# Shaping a nanobody against a SnoaL-like protein

Our target was a SnoaL-like domain-containing protein from Paraburkholderia, possibly just one domain of it. The site combined strand and loop residues. Structures and outcomes alike were computed, and no binding was measured.

Target sequence: MNDRQMREVLDAHWRASSAGNLDAEHDIYADGVVCEYPQSGERIVGRSNLQALRGYHPDKPSGFGVRRIQGSGNLWVTEYTIDYKTQTALVVSIMEFADGKVVRETQYFSEPFDAPQWRMQWVEARR

Starting nanobody: QVQLQESGGGLVQAGGSLRLSCAASGNISSSSSRGWYRQAPGKEREFVAAIKHRDETNYADSVKGRFTISRDNAKNTVYLQMNSLKPEDTAVYYCASRLLTYWGQGTQVTVSS

Predicted starting complex, target first:
């Protein structure tokens, strides 16, 4: 699968996520995928486990906002937001592919926070 | 390490009002998102209201117009003003933060008819 085809697969994946279509969202994963949450030290092993976890989530997302998808070959990174009822999450997903399926995903979840005063002279607001 | 402590629950007649408080301590910004969930006996925990970073608010349809969420950043405390209470609002109310990682122990609200 070339990079253009991979990008189309990823675009379809994020559309499925945004639509709340759990079956279509999880089609991208290998059966034995490992998803890691480094912030909590958790690992989720197996596509069915991962799908069950996401279907159980107490705060169902109302939308996904993909900022950008970058990568080549078997390593791809997506920066996006998830709009939950309770909060907005800023998320990075790092996906490693084998045989056209994701075999490892690493996710980092963050919340927005106020820009600190101490560095204001060097920064500008992102539009 | 974040601790959330709810207070302000109690017994109230239908049509009455209560104000719940969620005080936060530990490694959490006073401007971070906070949400209220509730769980009635025999039911799943359900979303009630949230105040997000930059004070955007969100409400469950069942409470819109009756409940108001607000915060006092100086006290690191979020409030849920509950007006026109109904017996159906009877539940344990929980405060949650940081992508639902931290939960308070809950405060009981009982609305009698």
């Amino acid at each position: 699968m070339n990079d253009r085809q991979m990008r189309e697969v990823l675009d379809a994946h994020w559309r499925a996520s945004s639509a709340g279509n759990l079956d279509a969202e999880h089609d991208i994963y290998a059966d034995g995928v490992v998803c890691e949450y480094p912030q909590s030290g958790e690992r989720i092993v197996g596509r069915s486990n991962l799908q069950a976890l996401r279907g159980y989530h107490p705060d169902k997302p109302s939308g996904f906002g993909v900022r950008r998808i970058q990568g080549s070959g078997n390593l791809w990174v997506t920066e996006y937001t998830i709009d939950y009822k309770t909060q907005t999450a800023l998320v990075v997903s790092i996906m490693e592919f084998a045989d056209g399926k994701v075999v490892r995903e690493t996710q980092y979840f963050s919340e927005p926070f106020d820009a600190p005063q101490w560095r204001m002279q060097w920064v500008e607001a992102r539009r | 390490q974040v601790q959330l402590q709810e207070s302000g629950g109690g017994l109230v007649q239908a049509g009455g009002s209560l104000r719940l408080s969620c005080a936060a301590s530990g490694n959490i910004s006073s401007s971070s998102s906070r949400g209220w969930y509730r769980q009635a006996p025999g039911k799943e925990r359900e979303f009630v209201a949230a105040i997000k970073h930059r004070d955007e608010t969100n409400y469950a349809d069942s409470v819109k117009g009756r409940f108001t969420i607000s915060r006092d950043n100086a006290k690191n405390t979020v409030y849920l003003q509950m007006n026109s209470l109904k017996p159906e609002d009877t539940a344990v109310y929980y405060c949650a933060s940081r992508l639902l990682t931290y939960w308070g122990q809950g405060t009981q609200v009982t609305v009698s008819s």

Numbering runs sequentially along each chain, without an antibody scheme. The site spanned three stretches of the target: H57 to D59, Y84 to A89, and F109 to D114. Each design was made from the best so far, the incumbent, and compared with it.

## 1. L99T

Our first mutation, L99T in CDR3, was predicted to be harmful. Leucine had packed against target Y84, Q87, A89 and F109, and its backbone had hydrogen-bonded to Q87. Threonine gave no reliable pose, perhaps being too short and polar for this partly aromatic patch. The starting design remained the incumbent.

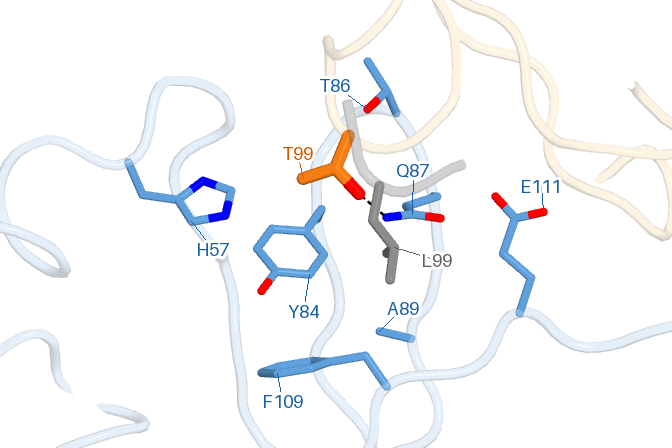
L99T near target Y84, Q87, A89 and F109, with the old side chain gray, the new one orange and target residues blue. Throughout, dashed lines are the polar contacts of just the one model drawn; the discussion ignores those that don't recur across predictions.

## 2. L100M

Next door, L100M was also predicted to be harmful. Leucine had rested on target P58, D59 and T86, whereas the methionine design could not be placed with confidence. Both are hydrophobic, so leucine's branched shape may have mattered.

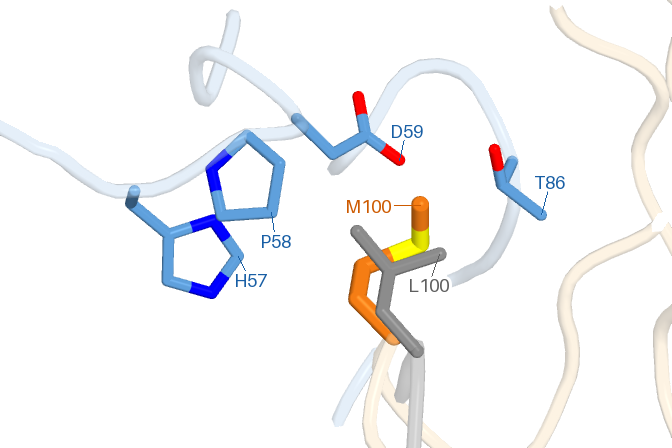
L100M beside target H57, P58, D59 and T86.

## 3. G35M

In CDR1, G35M was predicted to be harmful. Glycine had only grazed target T86, and methionine left no dependable pose. A residue with little contact may still matter for the space it leaves free.

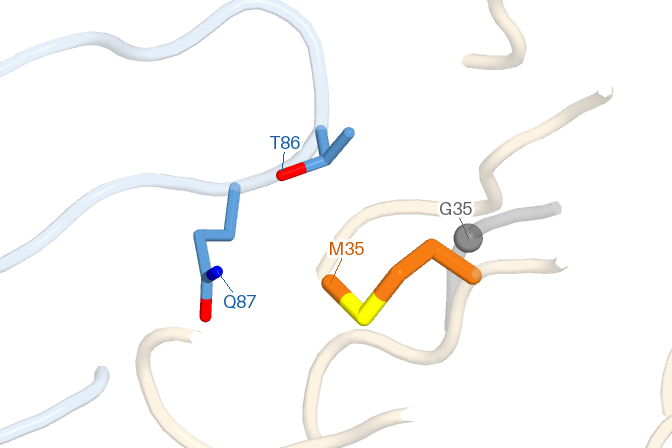
G35M beside target T86 and Q87.

## 4. S33G

S33G, also in CDR1, was predicted to be helpful and became the incumbent. Serine had packed on target Q87, while glycine made a backbone hydrogen bond to target E111. Binder S32 also bonded to E111, and the backbone of binder H53 to Q87.

In exchange, binder S31 lost its bond to target D114, binder L99 left target Y84, and binder Y37 went from bonding with target T86 to packing on it. Removing the side chain plausibly let the loop settle differently.

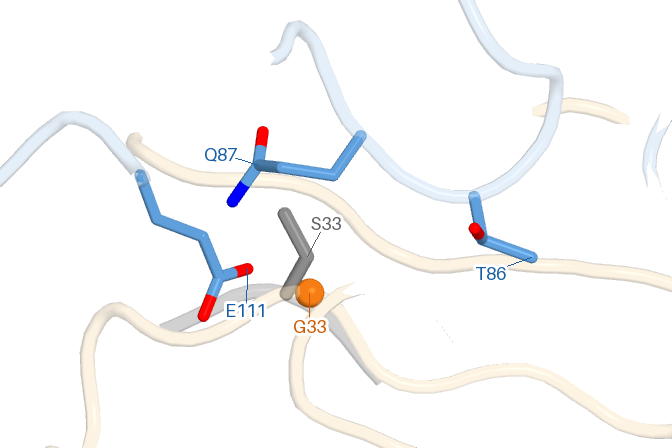
S33G beside target T86, Q87 and E111.

## 5. G33N and R34K

Together, the CDR1 mutations G33N and R34K were predicted to be very harmful. Binder G33 had bonded to target E111, and binder R34 had brushed target T86. No credible pose remained. Asparagine may have crowded the loop, but the two effects could not be separated.

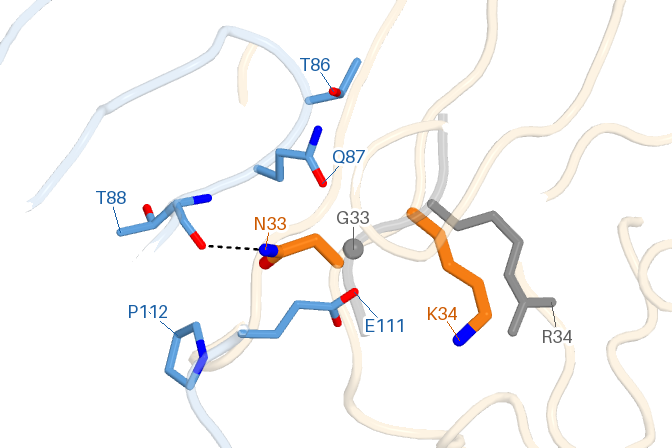
G33N and R34K near target T86, Q87 and E111.

## 6. G35D

G35D was predicted to be very harmful. With aspartate replacing the glycine beside target T86, the complex had no convincing pose. An acidic side chain had now fared poorly here, like a hydrophobic one, suggesting a shortage of room.

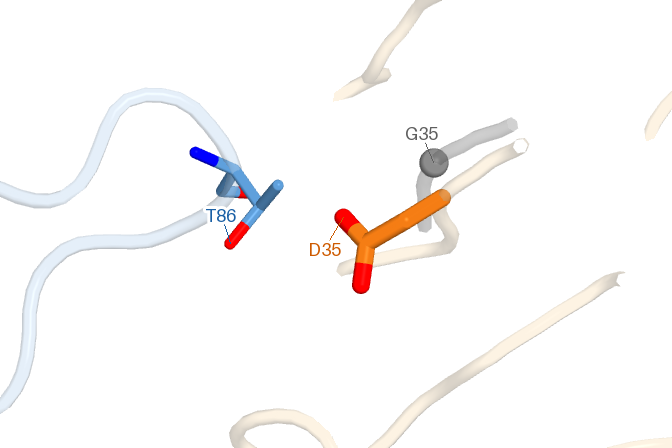
G35D beside target T86.

## 7. N58I

In CDR2, N58I was predicted to be strongly harmful. Asparagine had hydrogen-bonded to the backbone of target K85, which isoleucine scarcely reached. A hydrocarbon side chain cannot replace an amide's hydrogen bond, a likely reason for the loss.

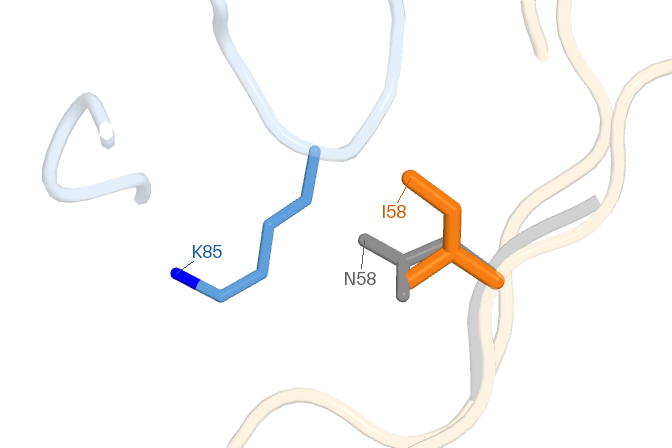
N58I beside target K85.

## 8. G33S and K52R

Combining G33S with the CDR2 mutation K52R was predicted to be very harmful. The restored serine packed on target Q87 and, like glycine, bonded to target E111. Lysine had bonded to the backbone of target Y84 and packed on T86 and Q87; arginine added a bond to the target's K85 backbone but left T86.

Meanwhile, binder H53 lost its bonds to target Q87 and D114. A new bond had apparently not made up for disturbing the neighbors, though neither mutation could be blamed alone.

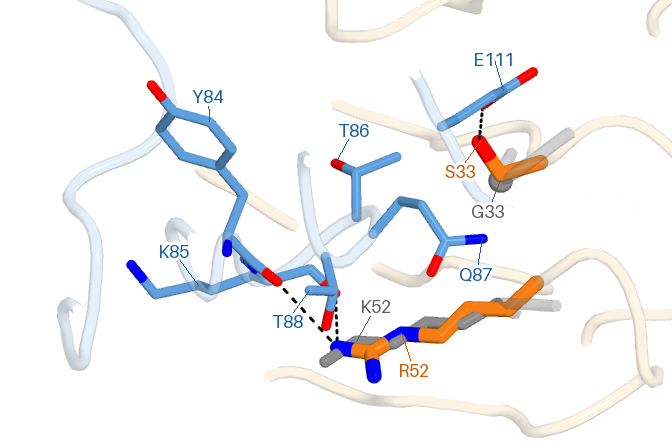
G33S and K52R near target Y84, K85, T86, Q87 and E111.

## 9. H53F and R98G

H53F in CDR2 and R98G in CDR3 were together predicted to be helpful, giving a new incumbent with G33 retained. Phenylalanine kept histidine's backbone bond to target Q87 and its packing on P112 and F113, while packing on D114 instead of bonding to it. An aromatic ring is a natural partner for proline and phenylalanine.

Binder R98 had hardly touched target E111, whereas glycine made a backbone bond to target T86. Binder L99 also gained packing on target F109 and S110. Either mutation, or both, could have supplied the benefit.

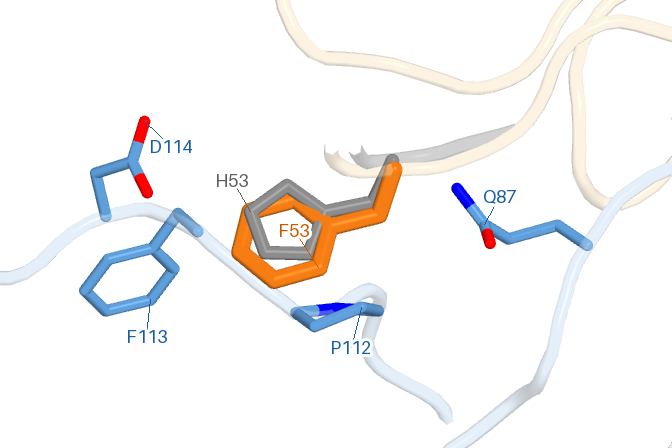
H53F beside target Q87, P112, F113 and D114.

## 10. S97R and L100E

The CDR3 pair S97R and L100E was predicted to be harmful. Serine had skimmed target T86, and leucine had packed on target P58, D59 and T86; neither replacement held a steady contact. Binder G98 lost its bond to T86, although binder S31 bonded to the target's P112 backbone and binder T101 reached P58. Glutamate near acidic D59 may have contributed to the loss.

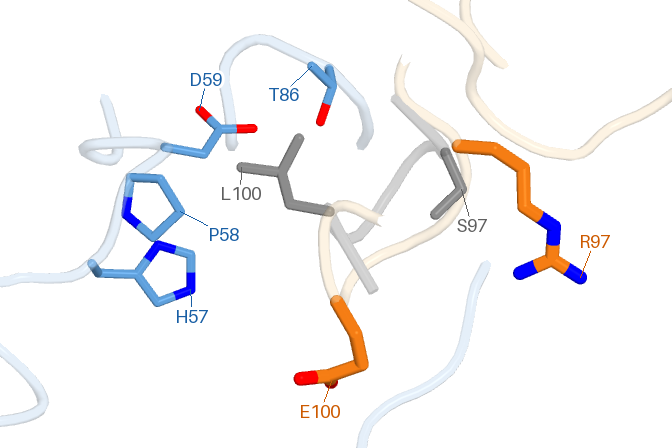
S97R and L100E near target H57, P58, D59 and T86.

## 11. K52F and N58M

K52F with N58M was predicted to be severely harmful. Binder K52 and N58 had bonded to the backbones of target Y84 and K85, respectively, with lysine also lying along K85 to Q87. No trustworthy pose emerged, perhaps because neither new side chain could donate those bonds.

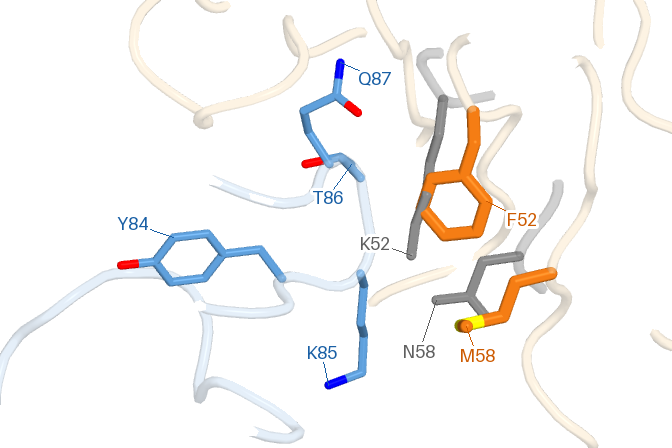
K52F and N58M near target Y84, K85, T86 and Q87.

## 12. F53L

F53L was predicted to be harmful. Leucine still packed on target P112 and F113, but lacked phenylalanine's contact with D114 and backbone bond to Q87. At target T86, binder G98 lost its bond and binder Y37 switched from packing to hydrogen bonding. The flat ring seemed to seat the binder better than hydrophobicity alone could.

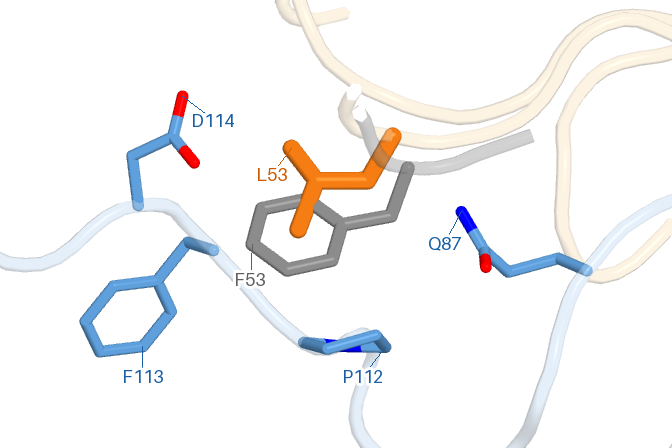
F53L beside target Q87, P112, F113 and D114.

## 13. N58D and L100F

N58D and L100F were jointly predicted to be very harmful. Aspartate lost asparagine's bond to the target's K85 backbone, while phenylalanine kept leucine's partners and added target H57 and Y84. Binder S31 gained bonds to target Q87 and P112, and binder L99 reached Y84, but binder G98 lost its bond to target T86. Broader contact may not have offset the missing bonds.

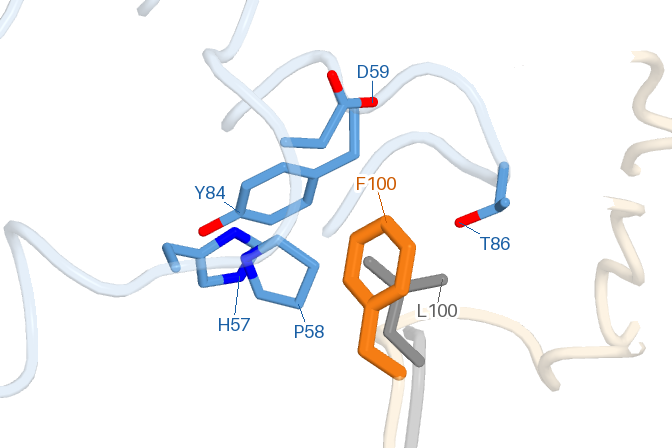
L100F beside target H57, P58, D59, Y84 and T86.

## 14. K52E

On its own, K52E was predicted to be very harmful. Glutamate kept only the packing on target Q87, giving up K85, T86 and the bond to the Y84 backbone. Binder S32 also lost its bond to target E111. Lysine's long chain and hydrogen-donating tip probably suited this stretch better than a shorter acid.

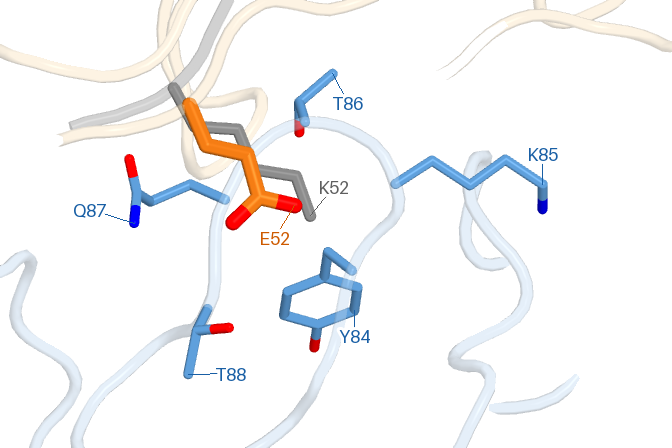
K52E beside target Y84, K85, T86 and Q87.

## 15. G98L

G98L was predicted to be harmful. Glycine's backbone bond to target T86 gave way to a glancing contact with target E111, and binder L99 came off target F109 and S110. Leucine resembled the original arginine here, suggesting that bulk hindered the loop's approach.

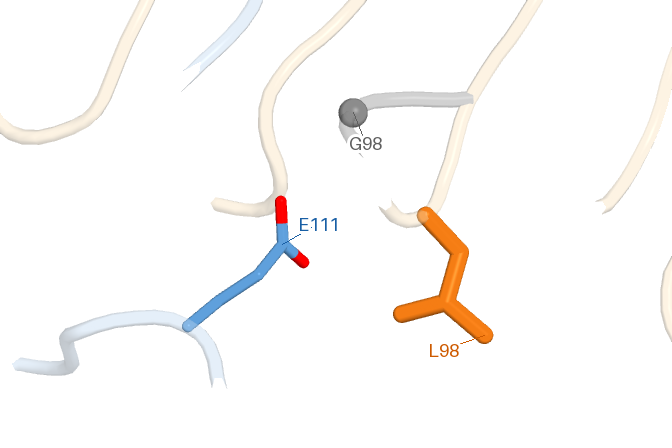
G98L near target E111, with the old binder laid onto the new pose.

## 16. G33N and A50V

Pairing G33N with A50V in CDR2 was predicted to be strongly harmful. In this incumbent, binder G33 only brushed target T86, Q87 and E111, while binder A50 packed on T86. The enlarged pair yielded no reliable pose, possibly through crowding at either position.

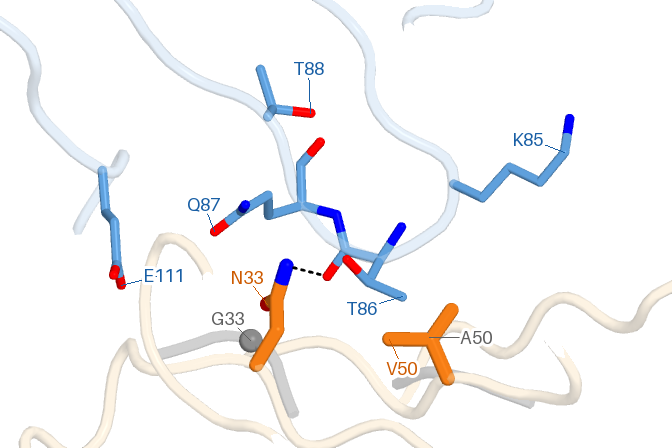
G33N and A50V near target T86, Q87 and E111.

## 17. G35R

G35R was predicted to be very harmful. Arginine, replacing glycine's faint contact with target T86, left the pose unresolved. Hydrophobic, acidic and basic replacements had all done so, pointing to size or backbone freedom more than charge.

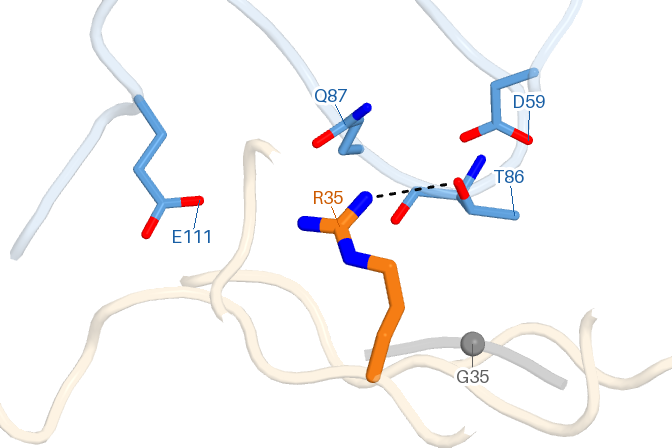
G35R near target D59, T86, Q87 and E111.

## 18. L99A

L99A was predicted to be severely harmful. Leucine had covered target Q87, A89 and F109 to E111; alanine packed on Y84 and A89 and made a backbone bond to E111. Binder L100 reached target F109 and binder T101 reached P58, but binder F53, N58 and G98 lost their bonds to target Q87, K85 and T86. Leucine's bulk apparently helped position the whole interface.

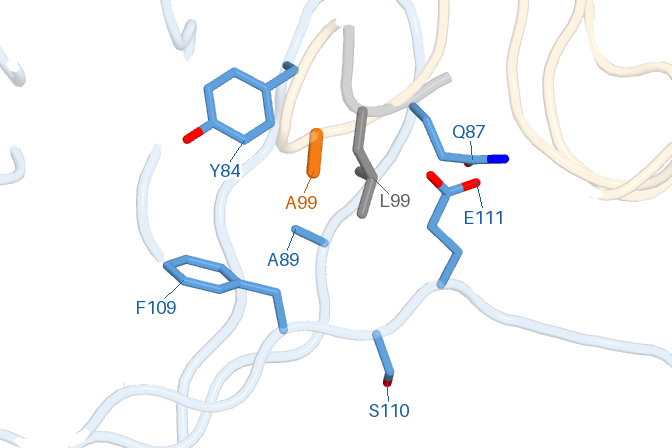
L99A near target Y84, Q87, A89, F109, S110 and E111.

## 19. G33V and K52N

G33V with K52N was predicted to be very harmful. Glycine had sat lightly against target T86, Q87 and E111, and lysine had spanned target Y84 to Q87. The design had no dependable pose, which could reflect valine's bulk, asparagine's shorter reach, or both.

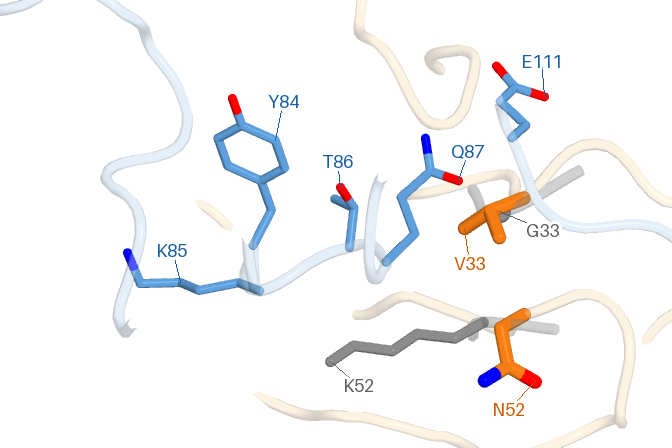
G33V and K52N near target Y84, K85, T86, Q87 and E111.

## What this target wants from a binder

The best was design 9, carrying S33G, H53F and R98G. It was predicted to be far better than the start, with a moderately confident interface.

Final nanobody: QVQLQESGGGLVQAGGSLRLSCAASGNISSSSGRGWYRQAPGKEREFVAAIKFRDETNYADSVKGRFTISRDNAKNTVYLQMNSLKPEDTAVYYCASGLLTYWGQGTQVTVSS

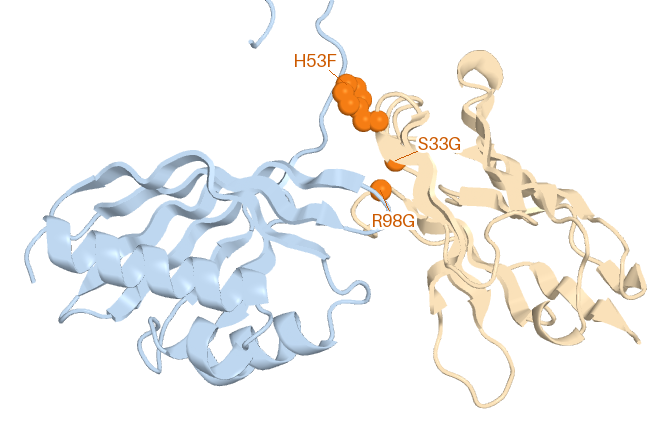
The final complex, with the target pale blue, the binder pale orange and the changed side chains as orange spheres.

The predictions favored a close fit around target Y84 to Q87. On the binder, that meant lysine at 52 and asparagine at 58 to bond with the target's backbone, and glycines at 33, 35 and 98, probably for room or flexibility. Binder Y37, F47 and A50 packed around target T86.

On either side, they favored shaped hydrophobic side chains: an aromatic ring at binder 53 against target P112 and F113, leucine at 99 against A89 and F109, and leucine at 100 against P58 and T86. Binder S32 bonded to target E111, binder R54 formed a salt bridge with D114, and binder W103 packed on P58, though none was tested by mutation.

The predictions argued against filling the glycine positions, shrinking binder L99, removing the hydrogen-bond donors at 52 and 58, or adding contacts at the expense of the bonds to the target's central stretch.